The target is a PTS EIIA type-2 domain-containing protein. Its binding site combines a hydrophobic patch, formed by helix and loop residues, with a neighboring loop rich in acidic side chains.

Target sequence: MTEIKEVIREELIKMELKKRNKREVILELIDLLYEYGVVKDKEKFFEDVWAREQITPTGVGFGVAIPHAKSSAVVSPVVAIGKSSRGVDFEAIDDKPVHLVFLIGVPENARDLHLKILSSLSRRLVHEEFREALMRAKSPHEIVEILSKNIEG

Starting nanobody sequence: QVQLQESGGGLVQAGGSLRLSCTTSGFTSSSPVISWFRQAPGEEREFVGAILPLLGFTYYADSVKGRFTISRDNAKNTFYLQMNSLKTEDTAVYYCAASTGSRIKATRPSDYNYWGQGTQVTVSS

Structure prediction before any mutation:
Amino acid sequence: MTEIKEVIREELIKMELKKRNKREVILELIDLLYEYGVVKDKEKFFEDVWAREQITPTGVGFGVAIPHAKSSAVVSPVVAIGKSSRGVDFEAIDDKPVHLVFLIGVPENARDLHLKILSSLSRRLVHEEFREALMRAKSPHEIVEILSKNIEG
Amino acid sequence: QVQLQESGGGLVQAGGSLRLSCTTSGFTSSSPVISWFRQAPGEEREFVGAILPLLGFTYYADSVKGRFTISRDNAKNTFYLQMNSLKTEDTAVYYCAASTGSRIKATRPSDYNYWGQGTQVTVSS
């Protein structure tokens, strides 16, 4: 499985987030997933993502946040991606703005799939060169190409 | 009942290496933030580095970046601090700490709910 390739869509990438804080950015990306049809209940998915965020922060540092949840509101495994050149106050553990947000949703019956997606992302996102490539990308197509490459981390 | 136990401390010459272990137990299915702090006599606890267990991200204080590495062995519920190129100013009691809060700044000791008892590292010239 090229895990990210199967859950990434150009239509689910916002090249510049409009909102500037954690709660509103999560809602902004949920709206995108809902419009695409992979989330059937925005309020339920938000509740599940927000509850998960209260357990352990997902603003993991290096300008990256990975809010996520299993949810009955999610039809199929999916990642929404938002970029922010201005930076988002995502309450990250290194106390710095977040520039790349990966909102991950999986159906409630998807055993370990969210862990596989998280593992695949983290192996690549630990590398500064990879994060910089994503920030330099000028279109959703370029983001999908960068994420779809089969590169060992 | 959450427990953290450090081990691996000792005496080492400057330029040497040492690996500390933090064995964890009692955590539920959600993984806490795990960090290393250190405290020299008469000083406040200083952030050393952190790892987010599910994501594998690590990040370090500037004073140790490039010399210290945090890693994890999930099978043993153990986190490691590999310390290379040790300097006399690295002498301190090293603590493993964990937090389960929704708002946490990795460098802030007051944000951590659970602490080990510490292990002494002494770097001689």
């Amino acid at each position: 499985m090229t895990e990210i390739k199967e859950v990434i869509r150009e239509e689910l990438i916002k090249m510049e987030l409009k909102k500037r804080n954690k709660r509103e950015v999560i809602l902004e990306l949920i709206d995108l997933l809902y419009e695409y049809g992979v989330v059937k209940d925005k309020e339920k998915f938000f509740e599940d993502v927000w509850a998960r965020e209260q357990i352990t922060p997902t603003g993991v540092g290096f300008g990256v946040a990975i809010p996520h949840a299993k949810s009955s509101a999610v039809v199929s495994p999916v990642v929404a991606i938002g970029k922010s050149s201005r930076g988002v106050d995502f309450e990250a553990i290194d106390d710095k703005p977040v520039h790349l947000v990966f909102l991950i949703g999986v159906p409630e019956n998807a055993r370990d799939l969210h862990l596989k997606i998280l593992s695949s992302l983290s192996r690549r996102l630990v590398h500064e060169e990879f994060r910089e490539a994503l920030m330099r990308a000028k279109s959703p197509h370029e983001i999908v190409e960068i994420l779809s490459k089969n590169i060992e981390g | 009942q959450v427990q953290l136990q450090e081990s691996g401390g000792g005496l080492v010459q400057a330029g040497g290496s040492l690996r500390l272990s933090c064995t964890t137990s009692g955590f539920t299915s959600s993984s806490p933030v795990i960090s290393w702090f250190r405290q020299a006599p008469g000083e406040e606890r200083e952030f050393v580095g952190a790892i987010l267990p599910l994501l594998g991200f690590t990040y370090y204080a500037d004073s140790v970046k490039g010399r210290f590495t945090i890693s994890r062995d999930n099978a043993k519920n153990t986190f490691y601090l590999q310390m290379n190129s040790l300097k006399t100013e690295d002498t301190a009691v090293y603590y493993c700490a964990a937090s389960t809060g929704s708002r946490i700044k990795a460098t802030r000791p007051s944000d951590y709910n659970y602490w080990g008892q510490g292990t002494q590292v002494t770097v001689s010239s």

Every structure and outcome here comes from prediction, and none has been measured.

At the start, the nanobody's CDR2 loop lays L52, L55 and F57 across the hydrophobic patch, which includes target V60, F62, I66, L118, L125 and V126. CDR3 meets target Q54 and P57 and the acidic stretch from E91 to D95. Each variant is made from the running best, initially this design, and compared with it.

S102R/R103T, in CDR3, is computed to be unfavorable. Binder S102 had hydrogen-bonded to target Q54, and binder R103 had formed a salt bridge with target E91. The variant cannot be placed reliably on the target. Moving the positive charge along by one residue may disrupt both interactions, but the two mutations cannot be judged separately.

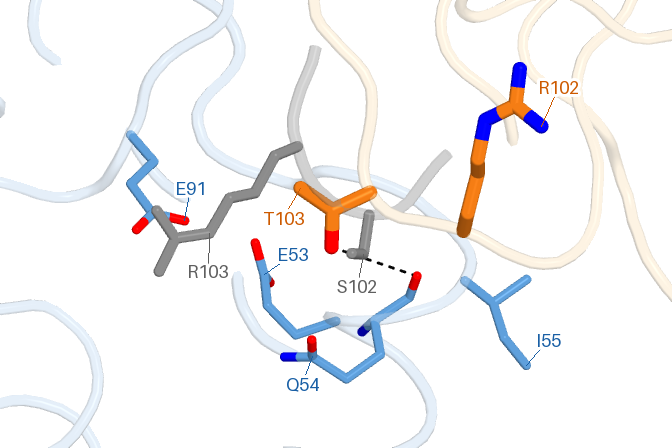
S102R/R103T, with old side chains in gray, new ones in orange, and target E53, Q54, I55 and E91 in blue. Here and below, any dashes link polar atoms that lie close in one sampled model; the description keeps to bonds found in a majority of the models.

In CDR2, P53L/T58I comes out about neutral, so the starting design stays. Binder position 53 makes no consistent contact as proline or leucine, and position 58 only grazes target F62 as threonine or isoleucine. The extra hydrophobic bulk finds nothing new to rest against.

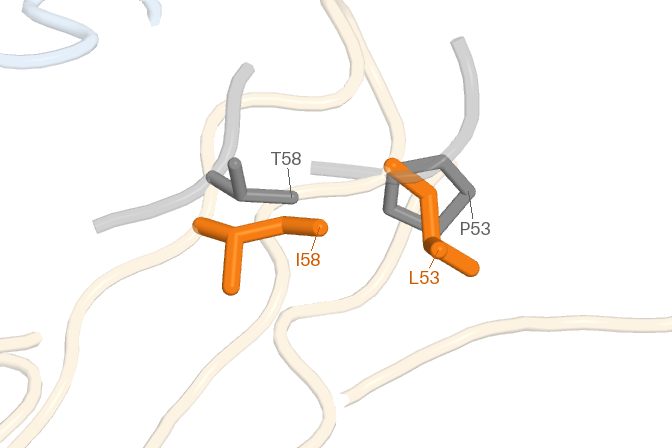
Close-up of P53L/T58I, with no target residue near enough to draw.

A106I is computed to be strongly favorable and becomes the running best. This CDR3 alanine had rested against target I93 and shared a backbone hydrogen bond with it, whereas isoleucine lies against target D94. The nanobody also shifts, bringing its P53 onto target I93 and its L54 onto target T56 and T58. In exchange, binder L52, L55 and S102 leave target V60, L118 and Q54, respectively. The benefit may come from this reseating as much as from the larger side chain's own contact.

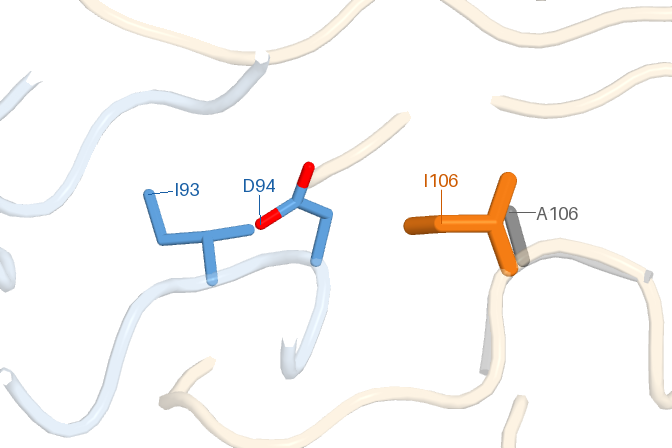
A106I beside target I93 and D94, with the old binder laid onto the new pose.

Made alone on this new background, T58I is computed to be strongly unfavorable. The residue still only brushes target F62, but binder Y59 loses a hydrogen bond to target D94 and binder R103 loses a salt bridge to target D89, despite gains at binder I104 and K105. The harm seems indirect. The earlier neutral pair included this mutation, so its cost may depend on the pose or on binder position 53.

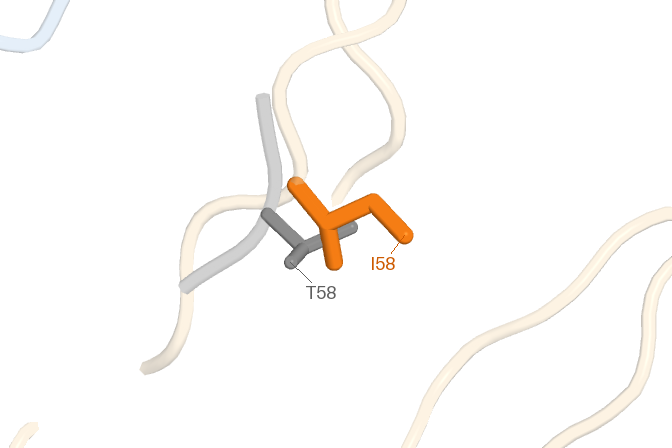
Close-up of T58I, with no target residue in drawing range.

The CDR3 mutation G101W is computed to be unfavorable. Glycine had lightly touched target P57 and I93, and tryptophan, for all its size, merely skims I93. Next door, binder S102 comes off target P57 and binder R103 loses a backbone hydrogen bond to target A92. The loop may need glycine's small size or flexibility to lie close.

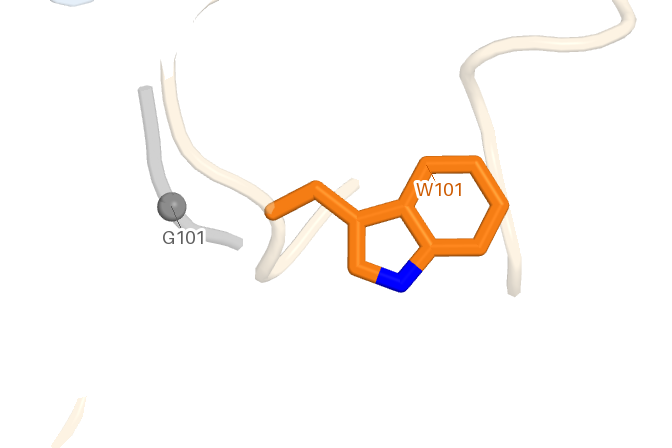
G101W, with the old binder superimposed on the new pose.

S30Q/T58V is computed to be favorable, and both mutations join A106I in the running best. In CDR1, serine's hydrogen bond to the backbone of target I55 gives way to glancing contacts between glutamine and target Q54, I55 and T56. Valine at binder position 58 is about the size of threonine and remains at the fringe of target F62. These contacts do not explain the gain, and neither mutation can take the credit alone.

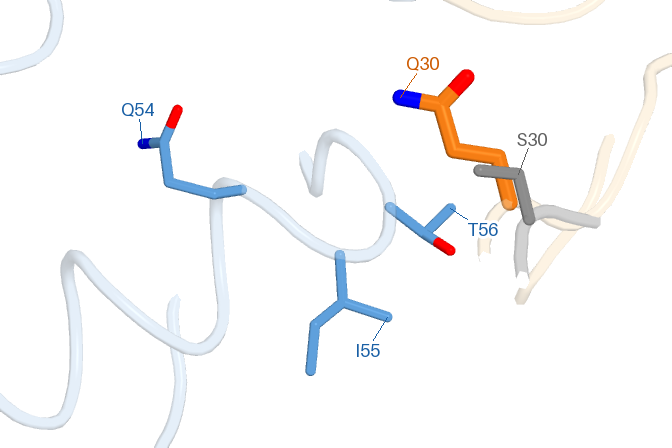
S30Q beside target Q54, I55 and T56.

For V58I/S99A, the computed effect is strongly unfavorable. Binder position 58 keeps its faint contact with target F62, and position 99, in CDR3, has no stable contact before or after. Yet the pose moves: binder L52 and Y59 gain contacts with target V60, while binder P53, L54 and S102 part from target I93, T56 and P57. This pair alone cannot show which mutation is responsible.

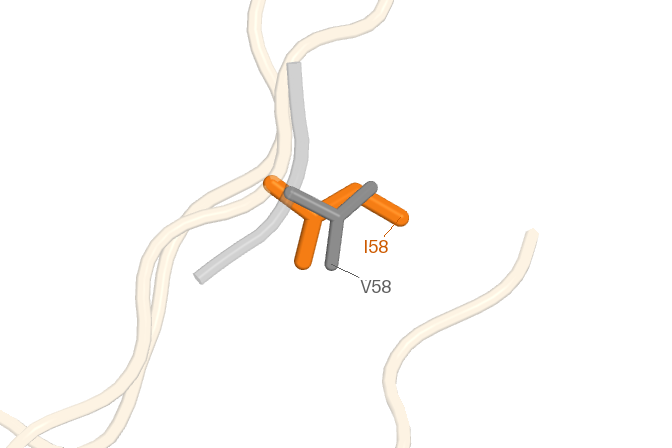
Close-up of V58I, with no target residue close enough to show.

By itself, V58I is also computed to be strongly unfavorable, so one extra carbon is enough to do harm. Its contact with target F62 remains marginal, but binder R103 loses its backbone hydrogen bond to target I93. In this background, isoleucine may fit poorly within the nanobody and disturb the residues that do reach the target.

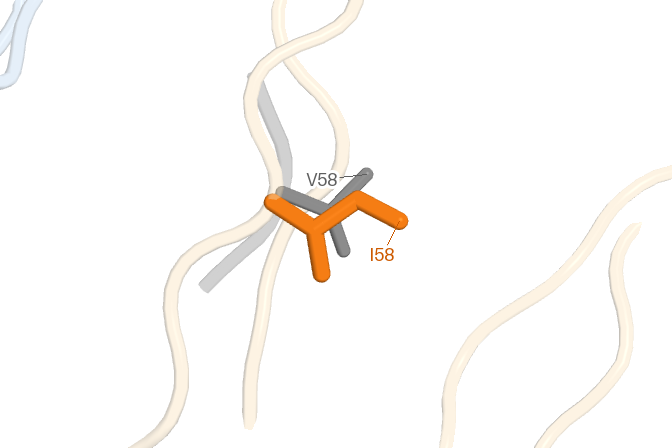
The single mutation V58I, with no target residue near enough to draw.

I106K is computed to be strongly unfavorable. Isoleucine had rested against target D94, and with lysine the prediction finds no dependable binding arrangement. A positive charge beside an aspartate looks attractive on paper, but this position seems to benefit more from branched, nonpolar bulk than from a long, flexible, charged side chain.

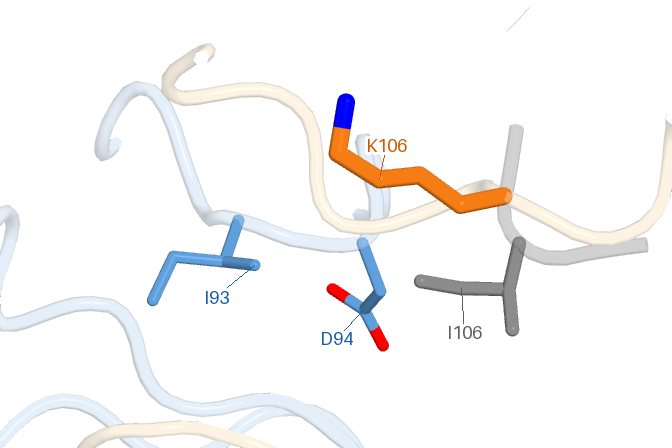
I106K near target I93 and D94, with the variant laid onto the earlier design's pose.

Together, Q30S/S99A are computed to be strongly unfavorable. The restored serine only skims target I55, where glutamine had also reached Q54 and T56, and binder A99 makes no lasting contact. CDR3 gains backbone hydrogen bonds to target Q54 and I55, but binder S102 leaves target P57 and binder R103 loses its salt bridge to target D89. The new bonds apparently do not make up for the losses.

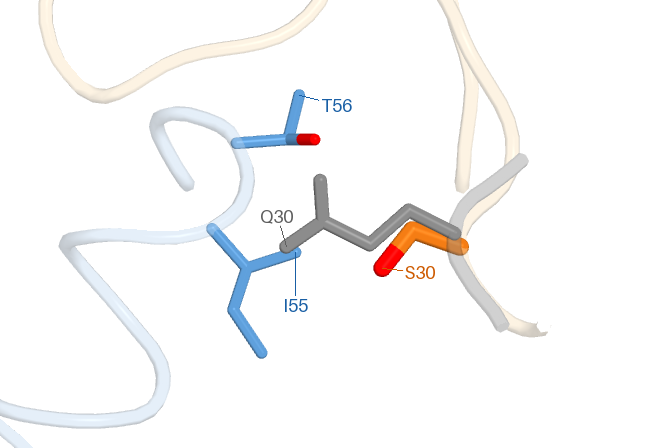
Q30S beside target I55 and T56, with the old binder laid onto the new pose.

S99A alone is computed to be roughly neutral and is not kept. Neither side chain engages the target steadily, although the pose shifts, trading contacts at binder P53 and L54 for others at S31, L52 and Y59. This points to Q30S as the costly part of the previous pair, and suggests that glutamine matters more than its light contacts imply.

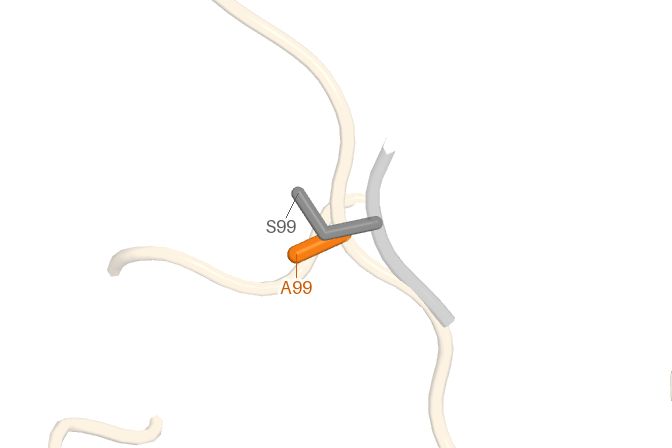
S99A, with the old binder overlaid on the new pose.

S29Y/F57Y is computed to be strongly unfavorable. Binder S29 had only skirted target I55 and T56, whereas binder F57 had nestled among target V60, G61, F62, V64, L125 and V126. The variant has no trustworthy placement. Pushing a hydroxyl into that hydrophobic pocket is a plausible cause, though the bulky new tyrosine in CDR1 could also contribute.

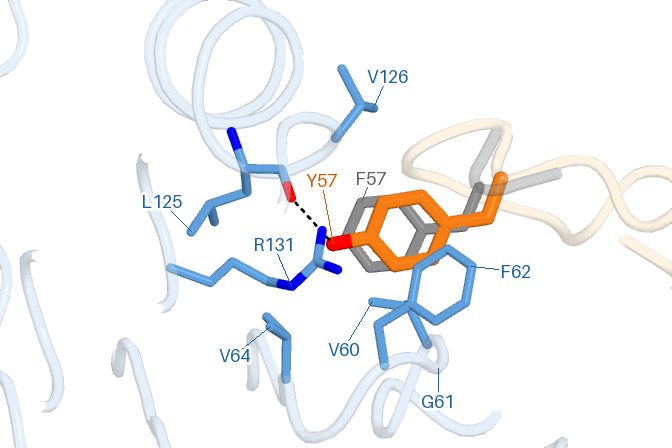
F57Y among target V60, G61, F62, V64, L125, V126 and R131.

Removing a side chain with R103G is computed to be strongly unfavorable. In the running best, this arginine forms salt bridges with target D89 and D95, lies against E91 and D95, and pairs its backbone with those of A92 and I93. Glycine holds none of these contacts, and binder I104 loses its own backbone bond to target I93. The charged side chain probably helps hold CDR3 in register with the acidic loop.

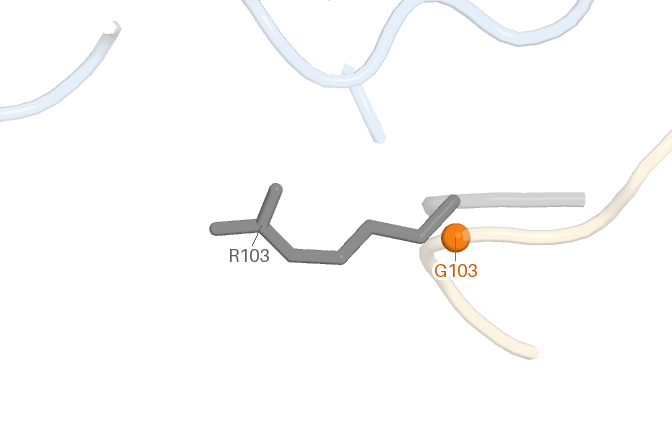
R103G, with the old binder laid onto the new pose.

At the same position, R103L is computed to be unfavorable, though less severely. Leucine leans on target I93 but keeps neither the salt bridges nor the backbone bonds, and the pose shifts, costing binder P53 and L54 contacts. Hydrophobic contact seems to replace only part of what arginine supplies.

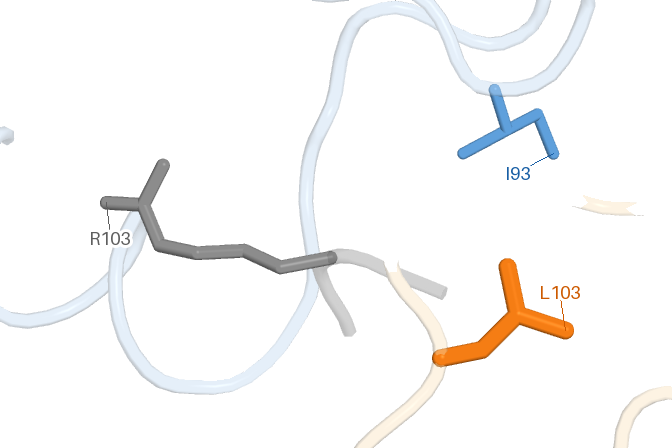
R103L beside target I93, with the old binder laid onto the new pose.

In CDR2, Y59W is computed to be unfavorable. Tyrosine had lain against target F62 and D94 and hydrogen-bonded to D94. Tryptophan also reaches target V60 and I93, but the hydrogen bond goes, and a shift in pose pulls binder P53 from target I93 and binder L54 from target T56 and T58. Tyrosine's ring and hydroxyl may better suit this boundary between hydrophobic and acidic surfaces.

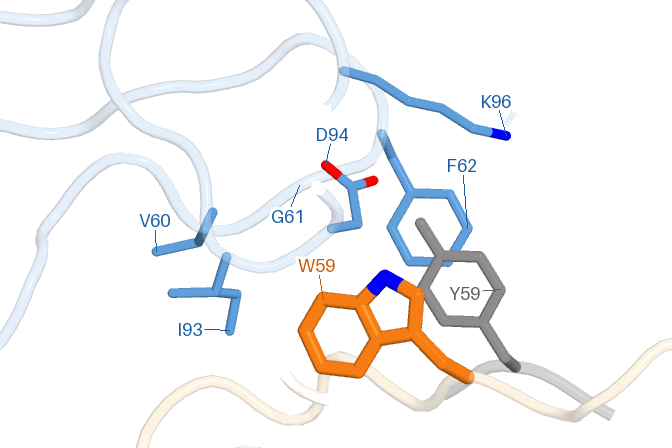
Y59W among target V60, G61, F62, I93, D94 and K96.

The computed effect of L55S/I104N is strongly unfavorable. Binder L55 had sat against target V60, I66 and S122, with a backbone hydrogen bond to S122, while binder I104 had paired its backbone with that of target I93. With both made polar, no convincing complex emerges. Losing leucine's cover of the hydrophobic patch is a likely cost, but it cannot be separated from the CDR3 change.

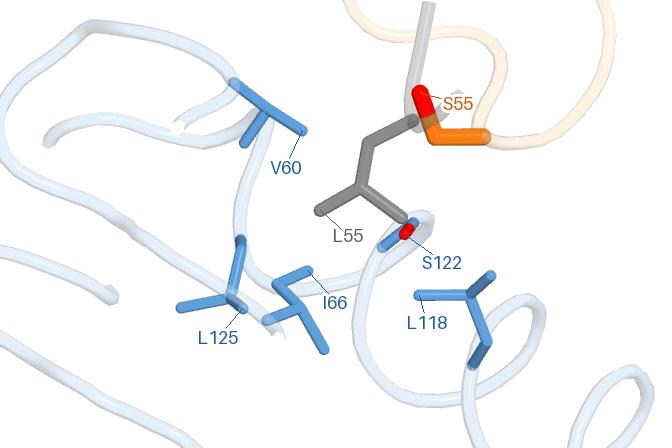
L55S beside target V60, I66, L118, S122 and L125.

Y59F/R103Y is computed to be strongly unfavorable. The pair removes both the hydroxyl that bonded to target D94 and the charge that paired with target D89 and D95, and the nanobody's position becomes uncertain. Both changes plausibly weaken its predicted hold on the acidic loop, though their shares are unknown.

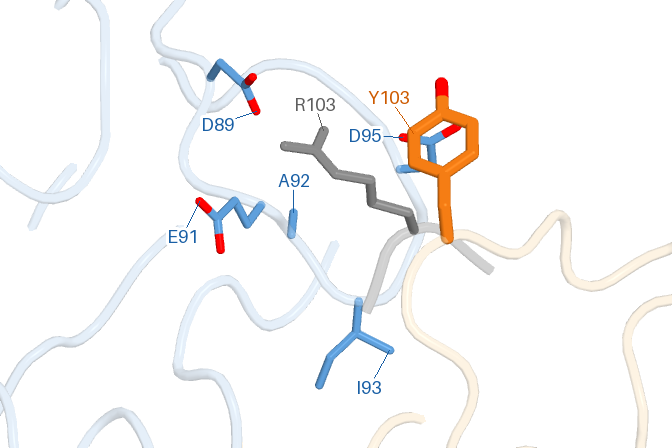
R103Y near target D89, E91, A92, I93 and D95, with the variant laid onto the earlier design's pose.

S31I/L54A is computed to make little difference and is not carried forward. Binder S31 had grazed target T56, and binder L54 had covered target T56, T58 and V60. Neither replacement keeps a steady contact, but the nanobody resettles, with its P32, L52 and L55 reaching target T56, V60 and L118, respectively. Those gains may offset the missing leucine and other contacts lost in CDR2.

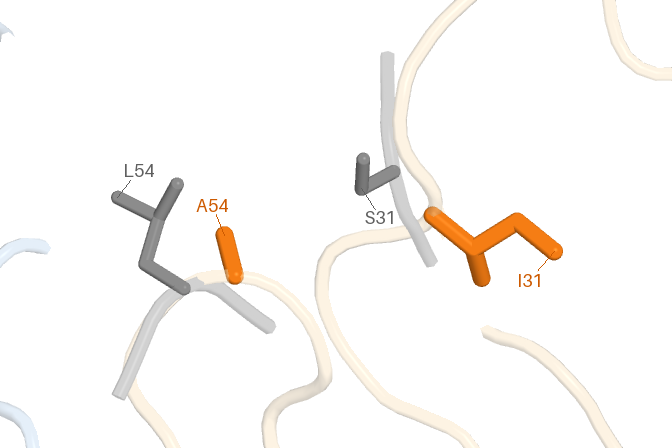
S31I/L54A, with the old binder superimposed on the new pose.

The best design overall is S30Q/T58V/A106I. It is computed to be strongly favorable relative to the start, and its interface is predicted with moderate confidence.

Final sequence: QVQLQESGGGLVQAGGSLRLSCTTSGFTSQSPVISWFRQAPGEEREFVGAILPLLGFVYYADSVKGRFTISRDNAKNTFYLQMNSLKTEDTAVYYCAASTGSRIKITRPSDYNYWGQGTQVTVSS

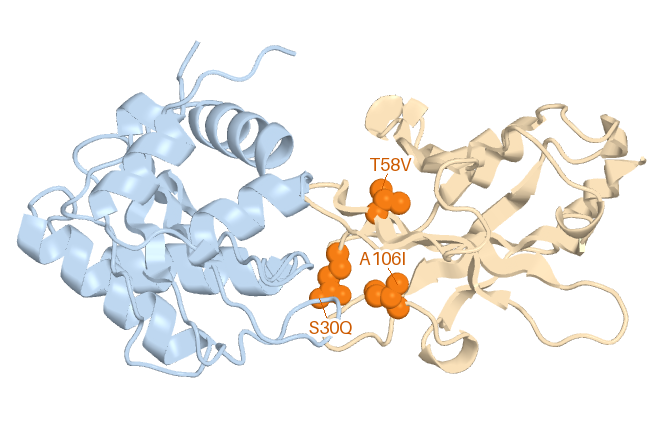
The whole final complex, with the target in pale blue, the binder in pale orange and the side chains that differ from the start as orange spheres.

Against this target, the predictions favor a binder that covers the hydrophobic patch while holding the acidic loop. On the patch, that means nonpolar side chains like binder L55 and F57, with Y59 spanning from target F62 to a hydrogen bond with target D94. Along the loop, it means arginine at binder position 103 for target D89 and D95, backbone pairing through binder positions 103 and 104, and isoleucine in preference to alanine or lysine at 106. Binder K105 adds a salt bridge to target D95, though no variant tests it.

At the binder's margins, the predictions favor glutamine at 30, glycine at 101 and a side chain no larger than valine at 58, while L54 appears replaceable, at least alongside S31I. They argue against tryptophan at 59 or 101 and against removing the charge at 103. On the weaker evidence of paired mutations, they also discourage adding polarity at 55 or 57.